The target is a YCII-related domain-containing protein.

Target sequence: MFAQLVIFDGPRSPEFSAAADRAGRGRIMPMLASDPVFGPAHPGSYILQAADGGRAVLILADTEAAITHASKLVTGSELLPDEDPALLTDPDHVVTYEVVYAMSPGFPELGNN

Starting antibody Fv, numbered sequentially along each chain: VH: QVQLQQSDAELVKPGASVKISCKASGYTKKNFLMHWVKQKPEQGLEWIGYIWMGDGDTKYNEKFKGKATLTADKSSSTAYMQLNSLTSEDSAVYFCKMINVSYWGQGTTLTVSS VL: DIVMTQSQKFMSTSLGNRVSVTCKASQNVLNRVAWFQQKPGQSPKTLIYSAKYRHSGVPDRFTGSGSGTDFTLTINNVQSEDLAEYFCQQNFDLSLTFGGGTKLEIK

Structure prediction before any mutation:
Amino acid sequence: MFAQLVIFDGPRSPEFSAAADRAGRGRIMPMLASDPVFGPAHPGSYILQAADGGRAVLILADTEAAITHASKLVTGSELLPDEDPALLTDPDHVVTYEVVYAMSPGFPELGNN
Amino acid sequence: QVQLQQSDAELVKPGASVKISCKASGYTKKNFLMHWVKQKPEQGLEWIGYIWMGDGDTKYNEKFKGKATLTADKSSSTAYMQLNSLTSEDSAVYFCKMINVSYWGQGTTLTVSS
Amino acid sequence: DIVMTQSQKFMSTSLGNRVSVTCKASQNVLNRVAWFQQKPGQSPKTLIYSAKYRHSGVPDRFTGSGSGTDFTLTINNVQSEDLAEYFCQQNFDLSLTFGGGTKLEIK
């Protein structure tokens, strides 16, 4: 089990947050969930937002290769018609970890279905 | 506005090497995939490979392994393709292409004269 | 490799007509298909991406449809400037493969 932490440092505008939500909910999450390689290898992800508008994405996957595959799918995917490329920035930090312990009983689903 | 600007046309002799450039401008991200595509006159399009500008990772169409070498300068958002041991079969127009914003470069014509 | 097949190499039509260019994938590629227009001496221009979305500045007489393995580019009210070659492309697996092209001729 591997985890990747993708960080967008604050402060960030509400416009950035809205664009990130549009990309995540409208393009990235559906694409990764339906991908025959990443979908089965992906137990979950968490989208985190700081009070100053900074964001983080925690991506869990069975292998580091699945995380690398997902990163290339996201950067190689076509934008939605209503996405503004000027509002999509590179992350400030990307770090991958091996998961050594899991002590959570499970988190409630936060996204709409 | 995103633009892909390729280097000028090349006229070279058989056996030489050439390096074609493609600079992305007007894009806010430095991490993206740059694809390369070959088109011979009156023929279809062939995918050569990609480079991920983030870490320089590459994938090649098997047909072009050993023929093409993809490199990048992330700081200038410029991708390069080197073609080695040129023959007349390498005479073509070469395009760079981004998928995520659906843009093509203007093309670089390579002529290998015998 | 995913093979993209355009069964018609040539199509001929008259101004104002409707034409459909077809493309078949050798496996399910979801909606990960784009359509390009190429005129002689020019780079390809994106018409349609993700099977159905028009690229910026593309006239609404160009429409894309299909998913999975069967894809169609439809040109309504064909204009003289539509004299070109049309290609499909898949980007399902981070590689690209292209259809062989369909040349549209206008009588």

Nothing here is measured: both the structures and the effects on binding are computed predictions.

The first candidate is heavy Ile99Gln + light Ala34Trp. Heavy Ile99, in CDR-H3, rests against target Gly76 and Glu78, while light Ala34, in CDR-L1, just grazes that glutamate. The pair is a predicted loss for binding, so the starting design stays. No reliable pose emerges from which to read new contacts. Tryptophan may be too bulky for a space that held alanine, but its effect cannot be separated from the glutamine's.

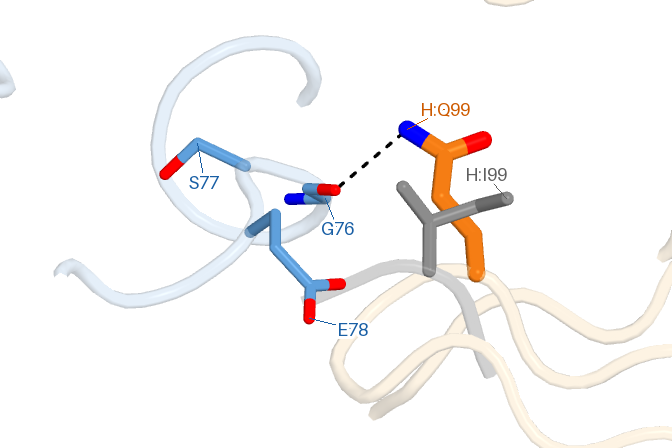
Heavy Ile99Gln beside target Gly76, Ser77 and Glu78, with the old side chain in gray, the new one in orange and target residues in blue. The close-ups each come from a single predicted structure, whose polar contacts are dashed; the text counts only contacts that most of the models share.

Next is heavy Val101Lys + light Ser50Arg. Heavy Val101, in CDR-H3, brushes target Leu79, and light Ser50, in CDR-L2, hydrogen-bonds to target Glu78 through both backbone and side chain. Modeling suggests that the binder loses a great deal of affinity, and the pair is dropped. The bound arrangement is uncertain. Positive charge near a glutamate sounds attractive, but these long side chains may not fit where short ones sat.

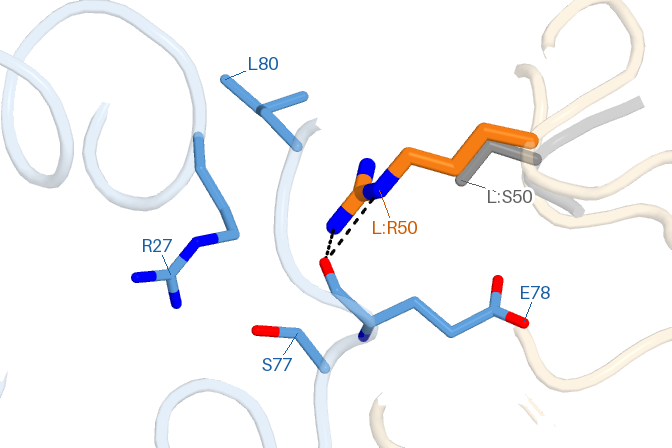
Light Ser50Arg with target Arg27, Ser77, Glu78 and Leu80.

Heavy Asp57Gly + light Tyr53Ile changes a CDR-H2 aspartate that forms a salt bridge with target Lys72 and a CDR-L2 tyrosine that lies against target Pro81. The result is predicted to be a looser binder than the starting design and is set aside. There is no trustworthy pose, though either substitution could plausibly cost something: glycine cannot pair with a charge, and isoleucine lacks the flat aromatic face that suits a proline ring.

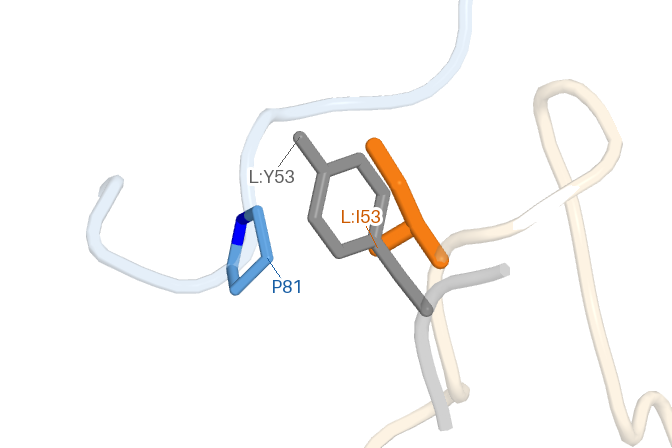
Light Tyr53Ile next to target Pro81.

In light Arg32Thr + light Ser50Asn, the CDR-L1 arginine being replaced makes only glancing contact with target Met31 and Leu73, while the serine is the one bonded to target Glu78. This variant is expected to bind far less strongly than the starting design, which remains in place. Without a dependable pose, contacts cannot explain the drop. Both candidates that enlarge light Ser50 fare badly, hinting at limited room, but each carries another substitution too.

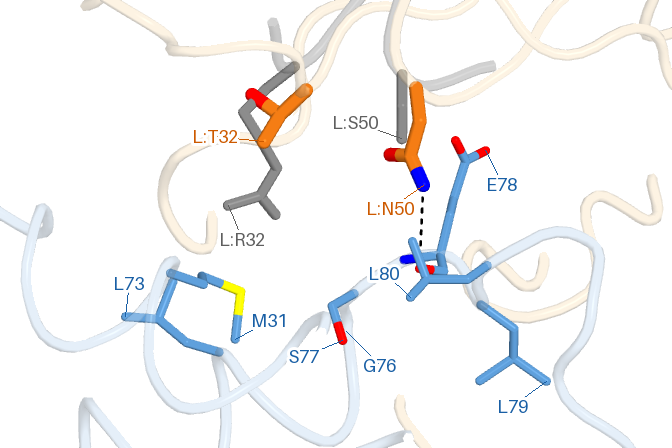
Light Ser50Asn and light Arg32Thr with target Met31, Leu73 and the stretch from Gly76 to Leu80.

Heavy Leu33Tyr + heavy Ser102Thr + light Tyr49Gly centers on one target loop. Heavy Leu33, in CDR-H1, sits on target Gly76. Heavy Ser102, in CDR-H3, skims target Glu78, and the framework residue light Tyr49 presses against it. Carrying all three, the binder is predicted to bind far worse, and none is kept. The model settles on no clear pose. Crowding at heavy 33 and a gap left by the ring at light 49 are both reasonable suspects.

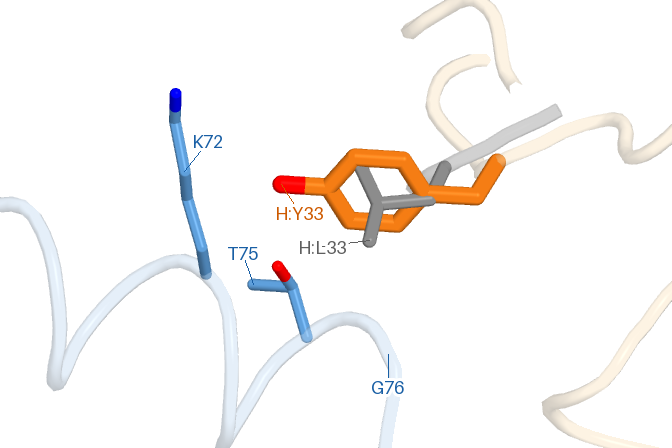
Heavy Leu33Tyr with target Lys72, Thr75 and Gly76.

Heavy Gly54Tyr puts a ring on a CDR-H2 position that has no consistent contact with the target. When introduced, it greatly improves predicted binding, and this becomes the best design so far.

The tyrosine itself only grazes target Val94, but nearby, heavy Tyr50 now lies against and hydrogen-bonds to target Lys72, and heavy Trp52 bonds to target Thr75. Meanwhile, heavy Asn31 loses its side-chain bond to target Asp90, and light Ser50 loses its bonds to target Glu78, so those appear dispensable. The benefit is probably indirect, with the replacement of a flexible glycine steadying or reseating CDR-H2.

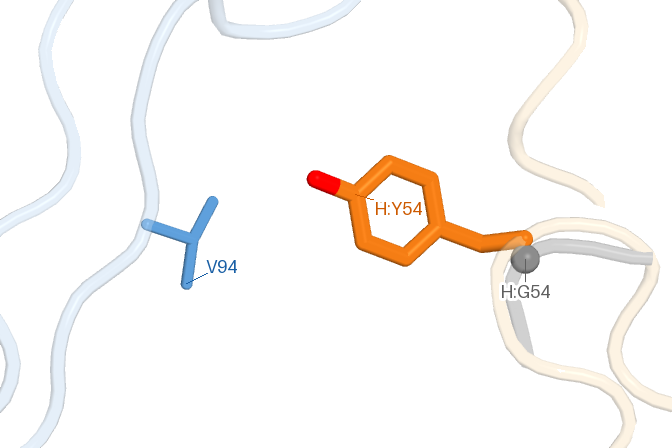
Heavy Gly54Tyr near target Val94.

On that background comes heavy Asn31Arg + light Phe92Ile. Heavy Asn31, in CDR-H1, contacts target Thr75 and bonds through its backbone to target Asp90. Light Phe92, in CDR-L3, leans on target Pro36. The pair is binding-neutral in the prediction and is not adopted.

The arginine lies along target Asp90 and Pro91 without forming a salt bridge, and the isoleucine only brushes target Asp35, Pro36 and Leu73. The backbone bond at heavy 31 disappears, as do the hydrogen bonds from heavy Tyr50 and Trp52. New packing may roughly offset those losses.

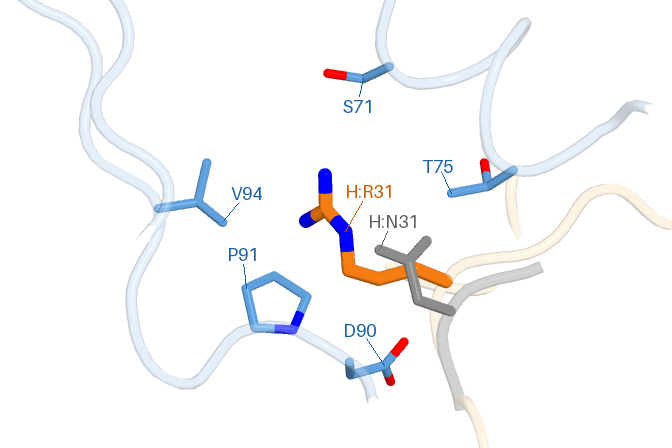
Heavy Asn31Arg among target Ser71, Thr75, Asp90, Pro91 and Val94.

Heavy Tyr50Arg + heavy Asp57Gly + light Tyr49Ser replaces two CDR-H2 partners of target Lys72, along with the ring against target Glu78. Modeling suggests that the binder loses affinity, so the best design so far is unchanged.

Neither new heavy-chain residue keeps a stable contact, and heavy Trp52 trades its hydrogen bond to target Thr75 for packing. Light Ser49 does hydrogen-bond to target Glu78 and touch Pro81. The likeliest cost is around target Lys72, which loses its salt bridge and has a neighboring tyrosine replaced by a like charge.

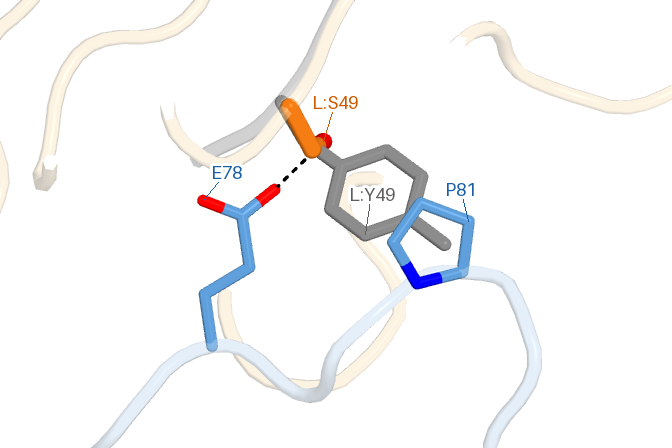
Light Tyr49Ser with target Glu78 and Pro81, the old binder overlaid on the new pose.

Light Tyr53Arg changes only the ring resting on target Pro81. The resulting binder is predicted to be looser than the best design so far, and the tyrosine stays. Arginine still reaches the proline, and light Arg32 and Tyr49 gain contacts with target Leu73 and Leu79 respectively, but heavy Tyr50 lets go of target Lys72. Taken with the earlier isoleucine candidate, this suggests that an aromatic face serves this position better than a flexible or branched chain.

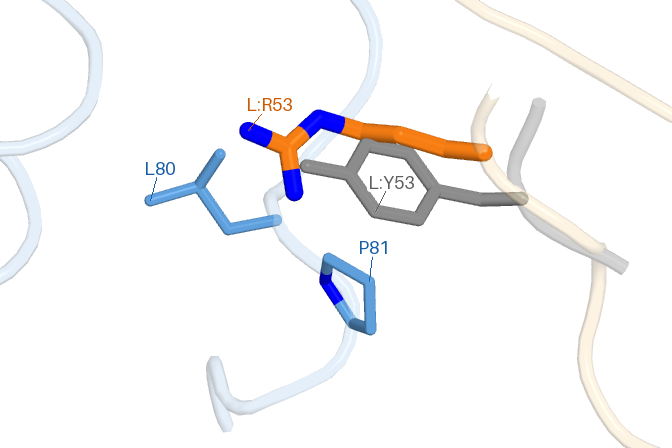
Light Tyr53Arg beside target Leu80 and Pro81.

Heavy Asn31Trp returns to the asparagine that touches target Thr75 and makes a backbone bond to target Asp90. The variant is computed to bind more strongly and is carried forward.

Tryptophan keeps that backbone bond and spreads across target Thr75, Asp90, Pro91 and Val94. Heavy Lys29 also gains hydrogen bonds to the backbone of target Pro85 and Leu88, while losing contact with Thr89. The broad indole probably covers this partly nonpolar patch better than either asparagine or arginine.

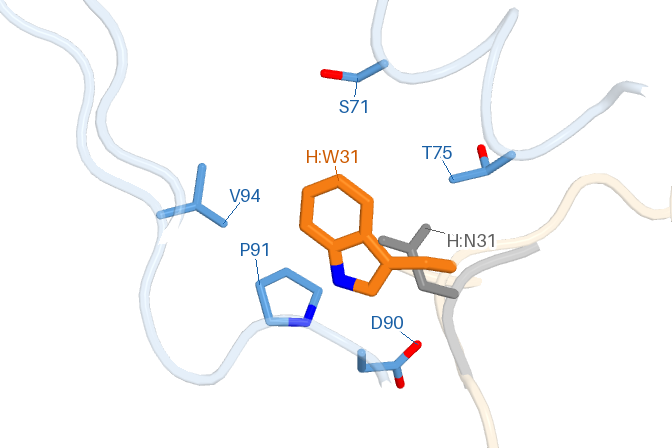
Heavy Asn31Trp among target Ser71, Thr75, Asp90, Pro91 and Val94.

The next candidate is heavy Asn100Gln + light Leu30Asn. Heavy Asn100, in CDR-H3, pairs backbone to backbone with target Leu79, and light Leu30, in CDR-L1, just reaches target Ser34. Carrying both substitutions, the binder is predicted to bind better and becomes the best design so far.

The glutamine hydrogen-bonds to the backbone of target Val74 and Ser77 and nestles against Thr75, Ser77 and Leu79, while heavy Val101 settles onto target Pro85. Light Asn30 remains peripheral. The extra reach of glutamine's amide is a plausible explanation, although neither substitution is tested alone.

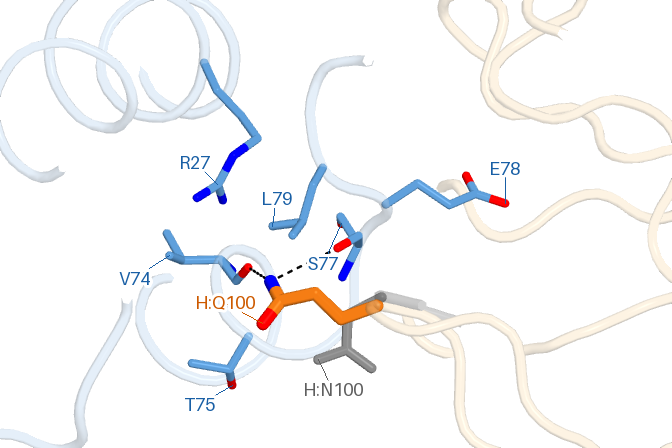
Heavy Asn100Gln with target Arg27, Val74, Thr75, Ser77, Glu78 and Leu79.

Heavy Val101Arg + light Phe92Lys swaps two nonpolar residues, which sit on target Pro85 and Pro36 respectively, for positive ones. Introduced together, they impair modeled binding and are discarded.

The arginine keeps the Pro85 contact and bonds to target Glu78 through its backbone, with no salt bridge. The lysine leaves Pro36 and only skims target Leu73, and light Asn91 loses a hydrogen bond to target Glu78. The likely problem is that charges enter the interface without partners while a ring-on-proline contact is given up.

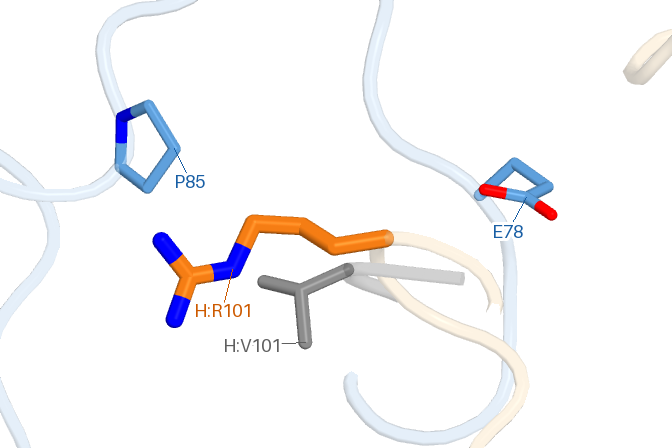
Heavy Val101Arg with target Glu78 and Pro85.

Heavy Ile99Thr + light Asn30Gln + light Ser95Ala spans three loops. Heavy Ile99 now lies along target Gly76, Ser77 and Glu78, light Asn30 grazes target Ser34, and light Ser95, in CDR-L3, has no lasting target contact. The combination is a predicted gain for binding, and all three are kept.

The threonine stays on target Gly76 and adds a hydrogen bond to the backbone of Thr75. The glutamine bonds to the backbone of target Ser34, while the alanine remains out of contact. A compact hydroxyl side chain and a longer amide may each suit the distance to the target's main chain, but the credit cannot be divided.

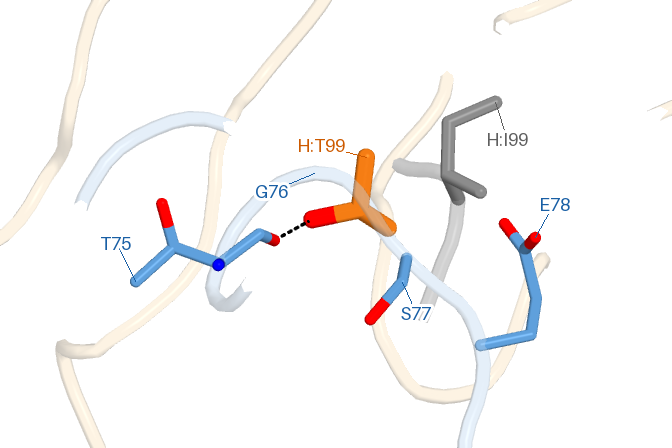
Heavy Ile99Thr against target Thr75, Gly76, Ser77 and Glu78.

Heavy Ser102Leu alters a serine that by now sits against target Glu78. Modeling suggests that the binder loses affinity, so serine is retained. Leucine touches the same glutamate and nothing else changes, so the contacts do not explain the result. A larger, greasy group may simply be a poor neighbor for a carboxylate.

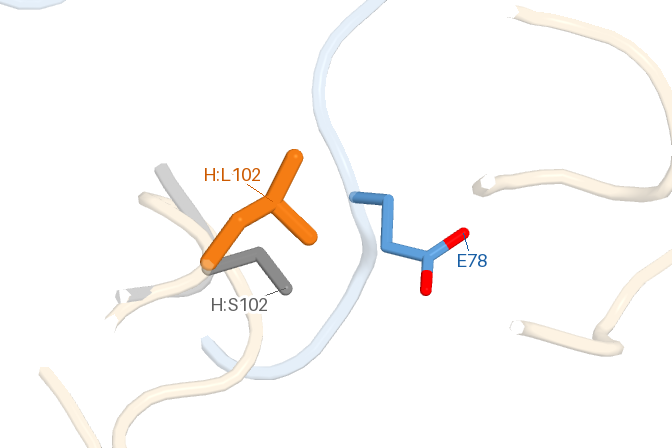
Heavy Ser102Leu next to target Glu78.

Heavy Tyr27Trp + heavy Leu33Ile makes two conservative changes in CDR-H1, where the tyrosine brushes target Pro85 and the leucine covers target Thr75 and Gly76. The result is predicted to be about as tight a binder as the best design so far and does not replace it.

The tryptophan sits more fully on target Pro85, the isoleucine contacts target Lys72 and Gly76, and heavy Trp52 gains a bond to target Thr75. However, heavy Tyr50 and Tyr54 lose their packing against target Lys72 and Pro91 respectively, so the changes seem to cancel.

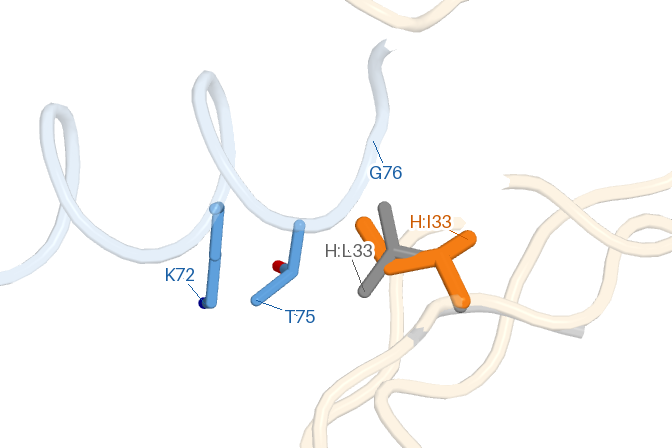
Heavy Leu33Ile with target Lys72, Thr75 and Gly76.

The best design overall differs from the start by heavy Asn31Trp + heavy Gly54Tyr + heavy Ile99Thr + heavy Asn100Gln + light Leu30Gln + light Ser95Ala. It is predicted to bind far better than the starting design, with a confidently modeled interface.

Final sequence: VH: QVQLQQSDAELVKPGASVKISCKASGYTKKWFLMHWVKQKPEQGLEWIGYIWMYDGDTKYNEKFKGKATLTADKSSSTAYMQLNSLTSEDSAVYFCKMTQVSYWGQGTTLTVSS VL: DIVMTQSQKFMSTSLGNRVSVTCKASQNVQNRVAWFQQKPGQSPKTLIYSAKYRHSGVPDRFTGSGSGTDFTLTINNVQSEDLAEYFCQQNFDLALTFGGGTKLEIK

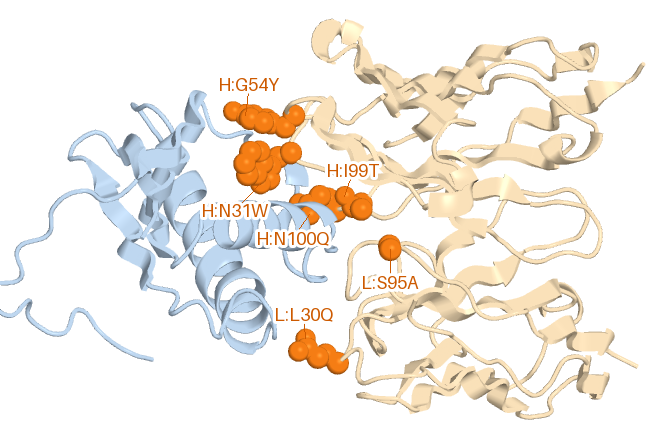
The whole final complex, with the target in pale blue, the binder in pale orange and side chains that differ from the start as orange spheres.

For this target, the predictions favor large aromatics at heavy 31 and 54, over target Pro91 and Val94. These are the two gains shown by single substitutions. They also favor neutral polar side chains that reach the target's backbone: threonine at heavy 99 and glutamine at heavy 100 along target Val74 to Leu79, and glutamine at light 30 by target Ser34. That evidence comes from combined substitutions.

The favored design surrounds target Lys72 with heavy Tyr50, Trp52 and Asp57, and holds target Asp90 with the backbone of heavy 30 and 31. Target Glu78 meets light Tyr49, light Asn91 and a salt bridge from heavy Lys97, while target Asp35 pairs with light Arg32. Target Pro81, Pro36 and Pro85 get aromatic or nonpolar cover from light Tyr53, light Phe92 and heavy Val101 respectively.

The predictions argue against trading the ring at light 53 for arginine or putting leucine at heavy 102. Less directly, they discourage removing heavy Asp57 or light Tyr49, enlarging light Ala34 or Ser50, and placing a positive charge at heavy 101 just because a target glutamate is nearby.